# Substitutions in a minibinder against a Flavobacteriaceae NTF2 family protein

The target, a nuclear transport factor 2 (NTF2) family protein from Flavobacteriaceae: MRTTLILLLVFLQYNSFAQGDTSLSEIEKINRTIFLYIDGTANGEPEKVKQAFHPDFNLYSVTEQDSLQVWRGEDYISKIKIGEKSKRIGRVISIDFEHNTAIAKAEIVIPNFRIFTDYFLLLKYKGSWKIIHKSYTYRDF

The starting 77-residue minibinder: MLEEILSSGGEIEITEEEMEELIEEEGLEPEPSLALYFLMENPDNELVETLADDDYFYFFFRTPDGKLRVKVIKKQQ

Predicted structure:
Amino acid sequence: MRTTLILLLVFLQYNSFAQGDTSLSEIEKINRTIFLYIDGTANGEPEKVKQAFHPDFNLYSVTEQDSLQVWRGEDYISKIKIGEKSKRIGRVISIDFEHNTAIAKAEIVIPNFRIFTDYFLLLKYKGSWKIIHKSYTYRDF
Amino acid sequence: MLEEILSSGGEIEITEEEMEELIEEEGLEPEPSLALYFLMENPDNELVETLADDDYFYFFFRTPDGKLRVKVIKKQQ
């Protein structure tokens, strides 16, 4: 009876570790998708940016004239010059997910220019995490 | 020419010759880091050059009507 209880407690602890590892794996996959975007734009690698985004994605912001700016994702990617390096420092601030849906926040610093905040919506699409929506804003230094 | 641009709100229409003069006079160097963000604000524009000196970023671009313009933004510390 005590031996059976000890085995059950060990089993429960093992399952808890396995569950935690699964969650970290999904967060790491989402982070990887976001860094495909960050690194792809920093290094002039449009194929990495294309891999990060859902094919039908758009970018959204509010202009200085208080109107909605929508840029089609394929047009955005077409403007990335292959091999052109950019001085930017990107970091992921937060990731929150449930099953196949996620939100994320990143900060992109362009030295001497602006500090950008990117908000992402992601879906797990055909076995991988894809960005389907990016909204962004900025602040001065 | 930089003073004229600054006194006009940081953006003016220019000629190709004026662009070449401004680049030489101010010693402008390539600074592509902002190209995508400039285009995000005005996606119908064609970016010609993205340059900088010690104090300013310079965006040379064409509007959809074919006019060449320069926009200047002061660098922040």

The site on the target included an aromatic-rich surface (Trp71, Tyr76, Phe116, Tyr136, Tyr138), a loop carrying Lys87 and Arg88, and a stretch running from Ile110 through Asn112 and Phe113 to Arg114. The binder laid its third helix across this site, with flanking loops, two strands and its C-terminal tail contributing around it.

Every structure and every effect on binding described here was a computational prediction, not a measurement. Each mutant was made from and compared with the template, meaning the best design up to that point.

## The third helix and the neighbouring strand

Placed in the starting template, p.Leu36Thr shifted predicted binding very unfavorably. The binder's Leu36 had packed against target Thr41, Tyr76, Lys79 and Ile80, whereas the mutant could not be placed reliably on the target. Threonine is shorter, more polar and less comfortable in a helix, so it probably filled that space poorly.

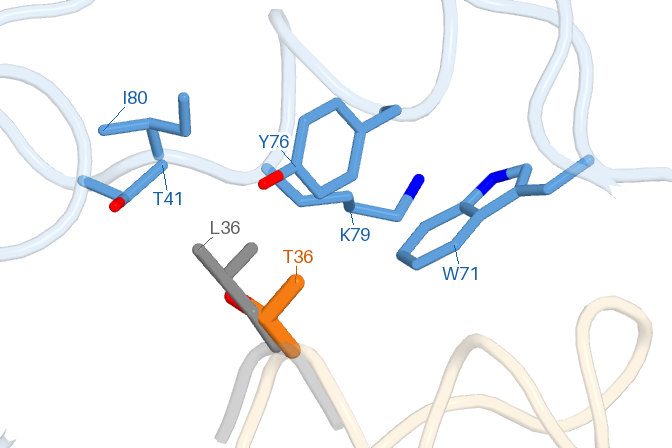
The p.Leu36Thr site with target Thr41, Trp71, Tyr76, Lys79 and Ile80, showing the old side chain in gray, the new one in orange and target residues in blue. In every panel, a dashed line is a polar contact in that particular model; the discussion ignores those that don't recur across predictions.

The binder was next changed by p.Tyr37Lys + p.Phe57Trp, and severe impairment of predicted binding followed. Tyr37 in the helix had rested on target Ile110 and Phe116, and Phe57 in the third strand on target Asn112 and Phe113. No dependable pose emerged. A charge beside hydrophobic residues or an oversized ring could each have been responsible.

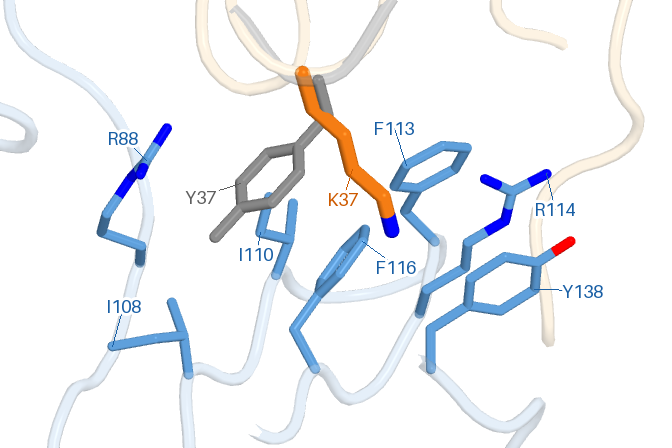
The p.Tyr37Lys substitution, overlaid on the earlier design's pose, with target residues including Arg88, Ile110, Arg114 and Phe116.

Against the template, p.Leu34Tyr + p.Phe57Arg was predicted to make a poorer binder. Leu34, early in the helix, had lain against target Ile110 and Phe113, so both original residues touched the same target ring. Both replacements were more polar, which may have suited that patch badly, but the pose was uncertain and their effects could not be separated.

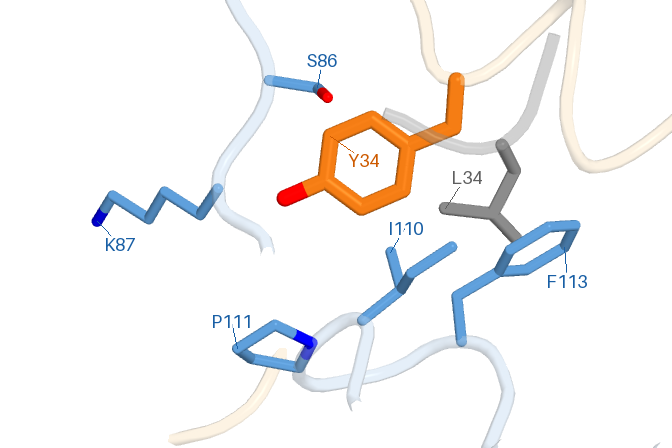
The p.Leu34Tyr site with target Ser86, Lys87, Ile110, Pro111 and Phe113.

## The rim of the interface and the tail

With p.Glu31Met in place, the target was predicted to be engaged less well than by the template. Glu31, in the loop before the helix, had formed a salt bridge with target Lys87. Methionine cannot pair with a charge, a plausible cause, although the mutant's position was too uncertain to confirm it.

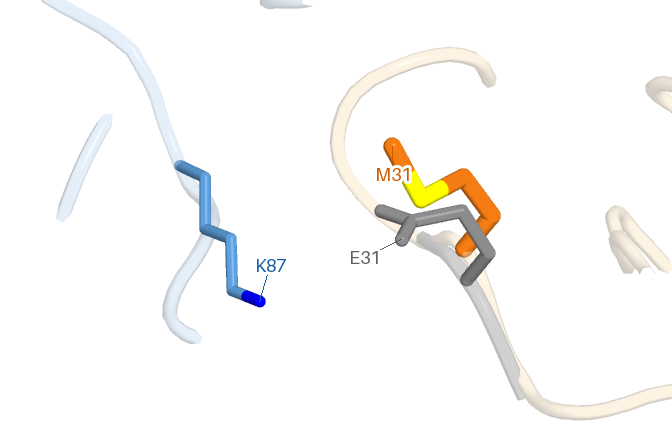
The p.Glu31Met site with target Lys87.

For p.Lys75Glu, predicted binding went down. Lys75, at the start of the binder's tail, had leaned on target Asn112 without any salt bridge. The charge reversal left no trustworthy pose, and that modest original contact did not explain the loss.

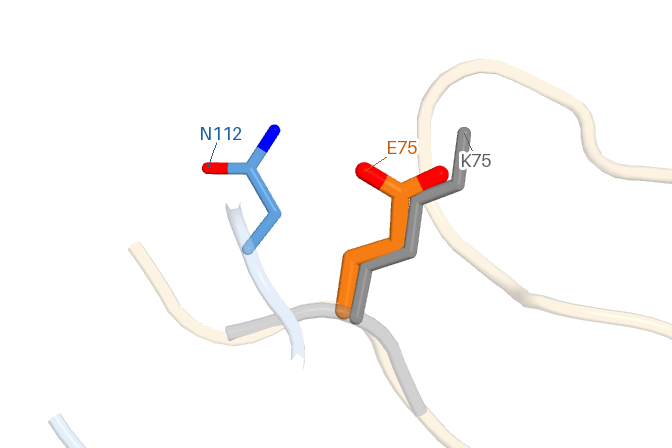
The p.Lys75Glu site with target Asn112.

The p.Phe57Ile substitution reduced predicted affinity for the target, and the docking was again unresolved. Isoleucine is hydrophobic and well suited to strands, so those properties alone were evidently not enough. The size and flat face of phenylalanine probably fitted target Asn112 and Phe113 better.

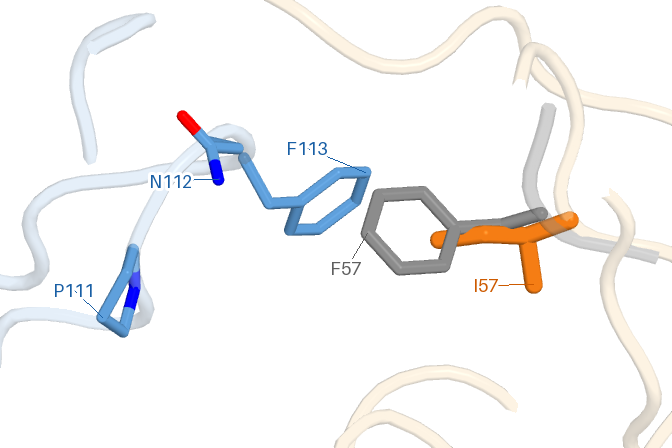
The p.Phe57Ile site with target Pro111, Asn112 and Phe113.

Introduced into the template, p.Gln76Arg shifted predicted binding favorably. The binder's Gln76 had hydrogen-bonded to target Asp140 and the backbones of Phe113 and Phe141. Arginine gave up those bonds for a salt bridge with Asp140 and packing against Asn112 and Phe141, while its backbone stayed bonded to Asn112. A long cation plausibly suited this acidic and aromatic corner.

Elsewhere, binder Tyr37 gained a hydrogen bond to target Arg88, and binder Met40 reached target Phe116 and Tyr136 in new ways, while binder Glu31 and Ser33 lost polar links to the target's Lys87 loop. This mutant became the template.

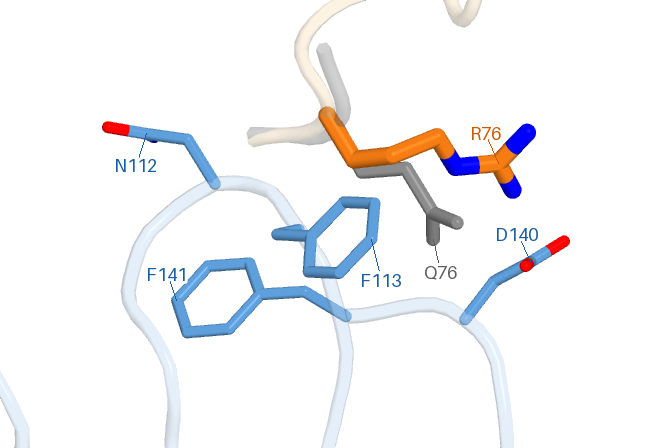
The p.Gln76Arg site with target Asn112, Phe113, Asp140 and Phe141.

Changing the binder by p.Phe59Leu had essentially no net effect on predicted binding. Phe59, in the third strand, had touched target Phe113, while leucine made no lasting contact. The salt bridge from binder Glu31 to target Lys87 returned as Met40 lost some contacts. The ring seemed dispensable, but the template was kept.

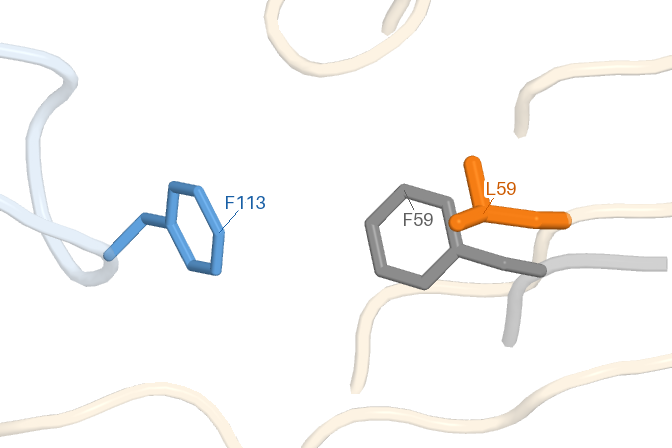
The p.Phe59Leu site with target Phe113.

## The helix's far end and the C-terminus

Relative to the template, p.Glu41Val gave a poorer binder in the prediction. The binder's Glu41 had made a salt bridge with target Arg114, a hydrogen bond to Tyr138 and a backbone bond to Gln69. Valine merely packed against Tyr138. In this template, that apparently did not repay the lost polar interactions.

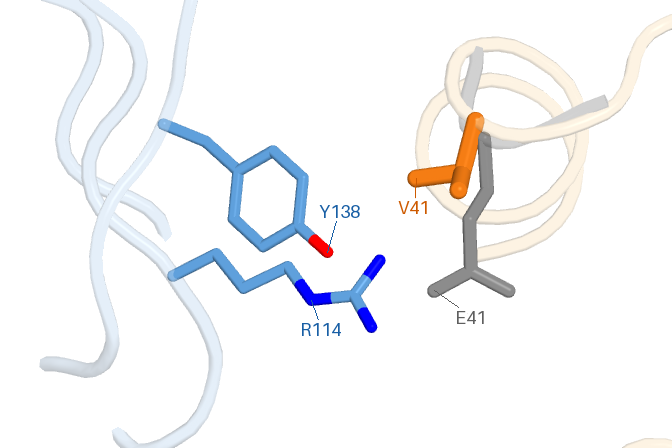
The p.Glu41Val site with target Arg114 and Tyr138.

With p.Gln77Lys, modelled engagement of the target was weaker than the template's. The binder's terminal glutamine had only grazed target Asn112 and Phe141, and lysine brushed Phe141 alone. Binder Ser33 also slipped off target Ser86. Such small changes offered no clear explanation.

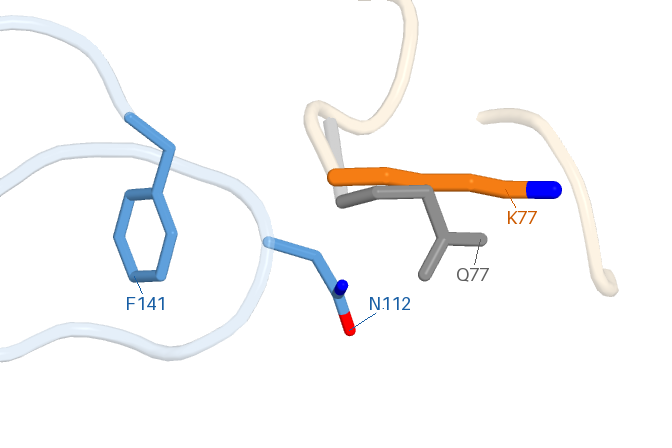
The p.Gln77Lys site with target Asn112 and Phe141.

## The face of the helix

For p.Met40Gln, computed binding fell. Met40 had sat among target Trp71, Tyr76, Phe116 and Tyr136. Glutamine kept Trp71, Tyr136 and the backbone hydrogen bonds, and added a bond to target Lys134, but lost Tyr76 and Phe116. The new bond probably could not compensate for leaving those rings.

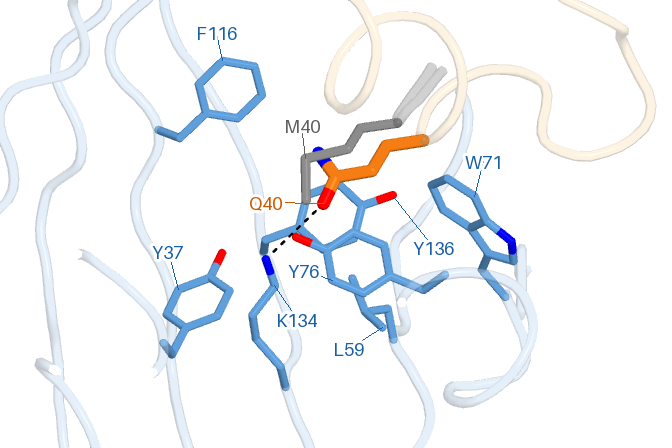
The p.Met40Gln site with target residues including Trp71, Tyr76, Phe116, Lys134 and Tyr136.

The p.Leu34Phe substitution sharply reduced predicted affinity. Leu34 had packed against target Phe113, and the mutant found no convincing placement. Since phenylalanine is no less hydrophobic, shape was the likelier problem. A rigid ring may have been too bulky here, which would also fit the earlier mutant carrying tyrosine.

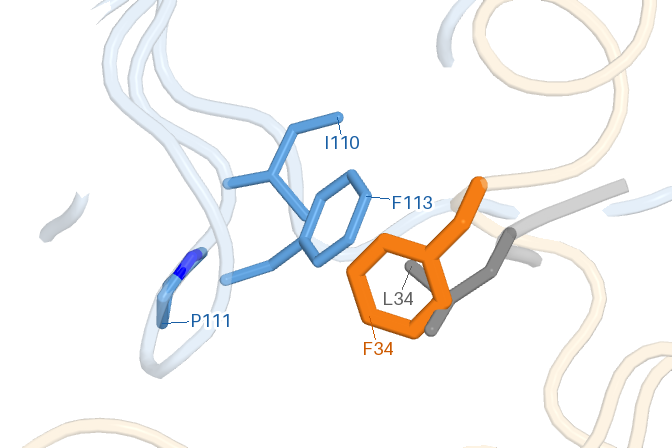
The p.Leu34Phe site with target Ile110, Pro111 and Phe113.

In the template, p.Tyr37Gly shifted predicted binding favorably. The binder's tyrosine had packed against target Arg88, Ile110 and Phe116 and hydrogen-bonded to Arg88. Glycine surrendered all of this, but its backbone bonded to target Arg114, and binder Leu36 regained target Ile80.

Glycine usually costs helix stability, so the gain was notable. Removing bulk may have let the helix seat better, something the long lysine tried earlier would not have offered. This mutant became the template, with Arg76 retained.

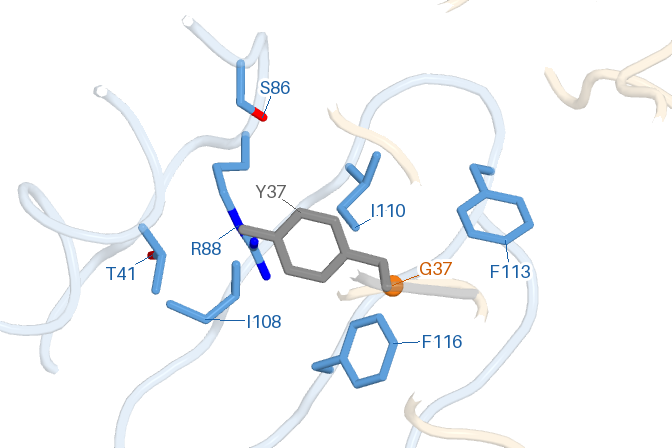
The p.Tyr37Gly site with target residues including Arg88, Ile110, Phe113 and Phe116.

The binder was then changed by p.Leu36Arg + p.Pro43Gln, which greatly impaired predicted binding and left the pose undetermined. Leu36 had contacted target Thr41, Tyr76, Lys79 and Ile80, while Pro43, just past the helix, had lain on target Gln69 and Trp71. Arginine near target Lys79 and Arg88 may have been repelled, though losing proline could also have mattered.

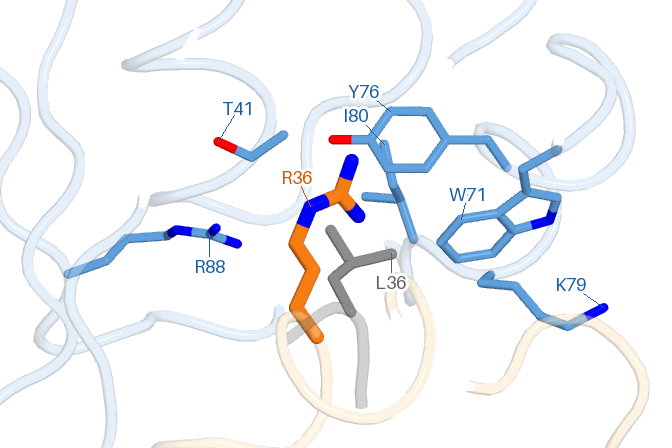
The p.Leu36Arg substitution, overlaid on the earlier design's pose, with target Thr41, Trp71, Tyr76, Lys79, Ile80 and Arg88.

Against the template, p.Met40Glu + p.Asn45Tyr was predicted to make a better binder. Like methionine, Glu40 packed against target Trp71, Tyr76 and Phe116, and it added a hydrogen bond to Tyr76 and a salt bridge with Arg88. Some packing was lost, including that on target Leu59 and Tyr136, as was binder Gly37's bond to target Arg114.

Unlike glutamine, glutamate could pair with a charge, perhaps using room vacated by the binder's Tyr37. Loop position 45 had no persistent target contact before or after, making Glu40 the likelier contributor, although neither substitution was tested alone. Both were carried into the new template.

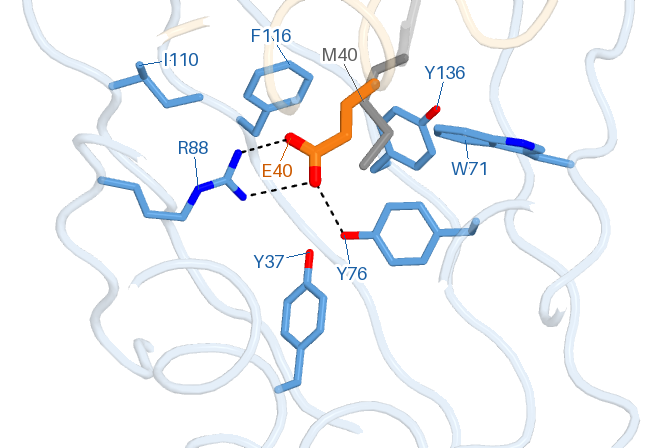
The p.Met40Glu site with target residues including Trp71, Tyr76, Arg88, Phe116 and Tyr136.

With p.Glu40Asp + p.Glu41Val in place, predicted engagement of the target was far worse than the template's. The shorter Asp40 lost target Tyr76 and Arg88 and paired instead with Arg114, the partner that binder position 41 had given up. Val41 still packed against target Tyr138. Reach, as well as charge, therefore seemed to matter at position 40, though the valine may have shared the blame.

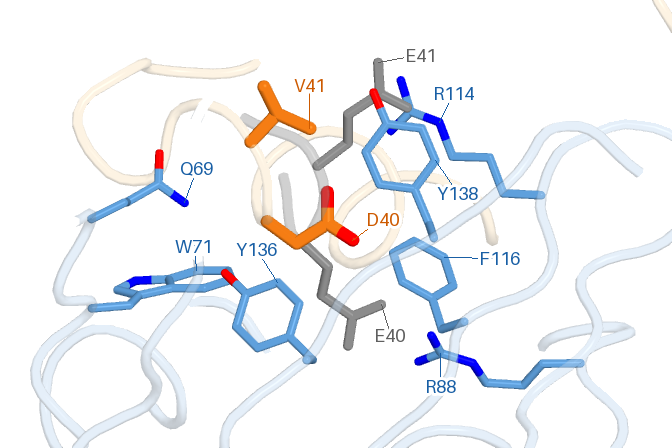
The p.Glu40Asp + p.Glu41Val sites with target residues including Trp71, Arg88, Arg114, Tyr136 and Tyr138.

## The helix and its surrounding loops

For p.Phe38Trp + p.Pro43Trp, predicted binding dropped. Binder Phe38 had packed against target Phe113, which Trp38 hardly reached. Trp43 kept proline's contacts with target Gln69 and Trp71 and added Val70, while binder Pro32 left target Glu84. The larger rings may have fitted less well, but the cost could not be assigned to either one.

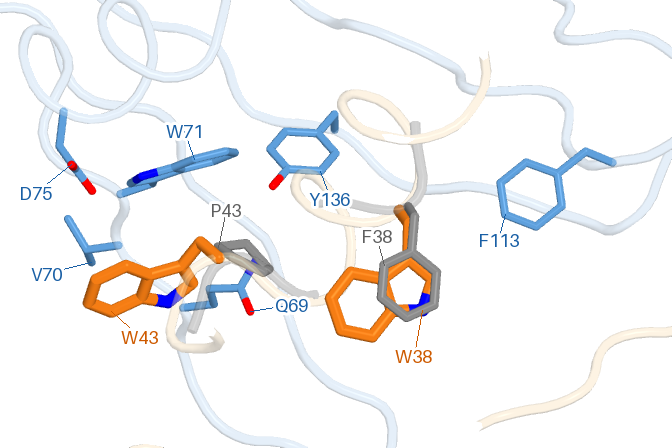
The p.Phe38Trp + p.Pro43Trp sites with target residues including Gln69, Val70, Trp71 and Phe113.

The p.Leu36Pro substitution drastically reduced expected affinity, and no credible complex was obtained. In this template, Leu36 had packed against target Thr41, Ile80 and Arg88. Proline would shrink that contact and, lacking a backbone NH, probably distort the helix. As with threonine and arginine, leucine's hydrophobic fit was presumably lost.

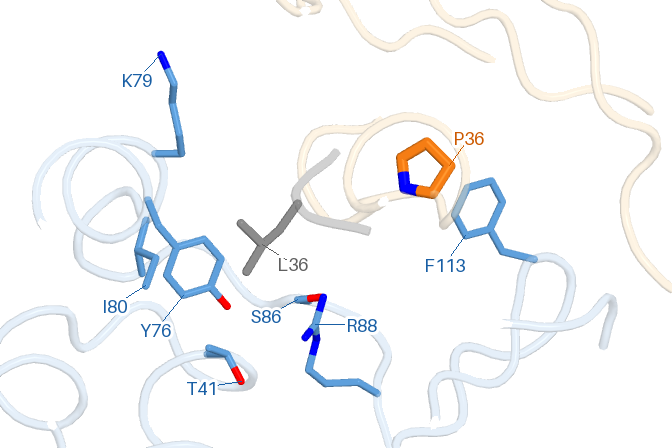
The p.Leu36Pro substitution, overlaid on the earlier design's pose, with target residues including Thr41, Ile80 and Arg88.

Placed in the template, p.Glu41Val + p.Lys75Glu left predicted binding about where it was. Val41 lost the salt bridge with target Arg114 but now packed against Phe113 and Phe116 as well as Tyr138. Binder position 75 only skimmed target Asn112 with either charge, and binder Arg76 lost its packing there.

Each substitution had been unfavorable alone in an earlier template. Valine's broader packing may have offset the missing salt bridge here, but the template and the pairing had both changed. The mutant was not carried forward.

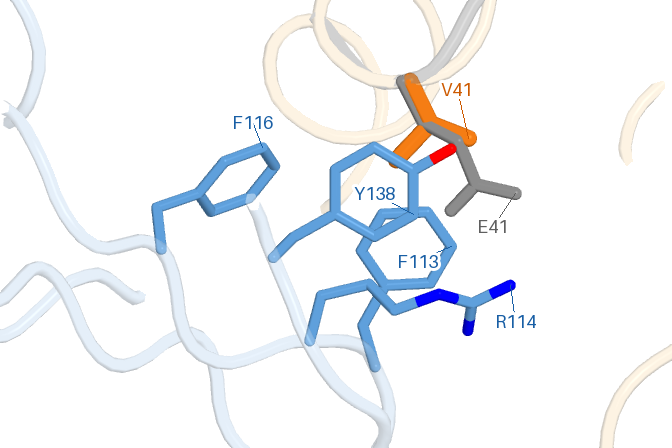
The p.Glu41Val site with target Phe113, Arg114, Phe116 and Tyr138.

## The resulting interface

The best design overall carried p.Tyr37Gly + p.Met40Glu + p.Asn45Tyr + p.Gln76Arg. It was predicted to bind far better than the starting design, and its interface was modelled with confidence.

Its sequence: MLEEILSSGGEIEITEEEMEELIEEEGLEPEPSLALGFLEENPDYELVETLADDDYFYFFFRTPDGKLRVKVIKKRQ

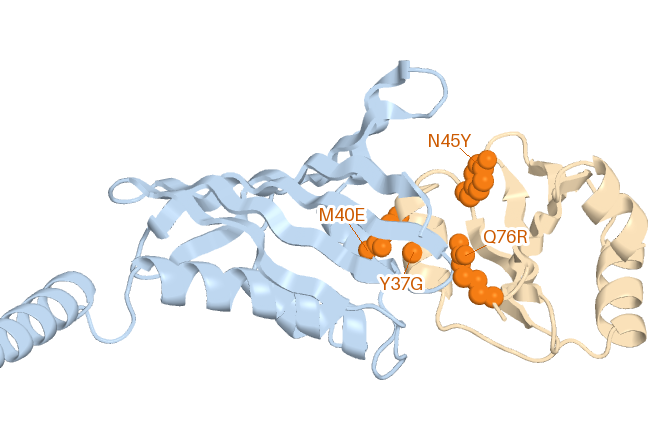
The final complex, with the target in pale blue, the binder in pale orange and the side chains that differ from the start as orange spheres.

The predictions favored a binder anchored by its third helix. Leu36 suited the space beside target Thr41 and Ile80, and Leu34 suited target Phe113, which binder Phe38 and Ile73 also covered. Binder Phe57 against target Asn112, and Pro43 against target Gln69 and Trp71, were worth keeping, although proline was only replaced in double mutants. At binder position 37, glycine was preferred to the starting tyrosine.

Charges were favored where they could both pack and pair. Binder Glu40, introduced alongside Tyr45, lay among the target's aromatic rings and reached Arg88. Binder Glu41 paired with target Arg114, though valine was tolerated in one context. Arginine was favored at binder position 76, where the final model retained contacts with target Asn112 and Phe141 but no longer showed the Asp140 salt bridge.

The predictions argued against polar or helix-breaking residues at binder position 36, aromatic rings at 34, replacing phenylalanine at 57, and side chains at 40 that let go of target Tyr76. Even the lightly touching tail could be sensitive, and some substitutions needed judging afresh once the template had changed.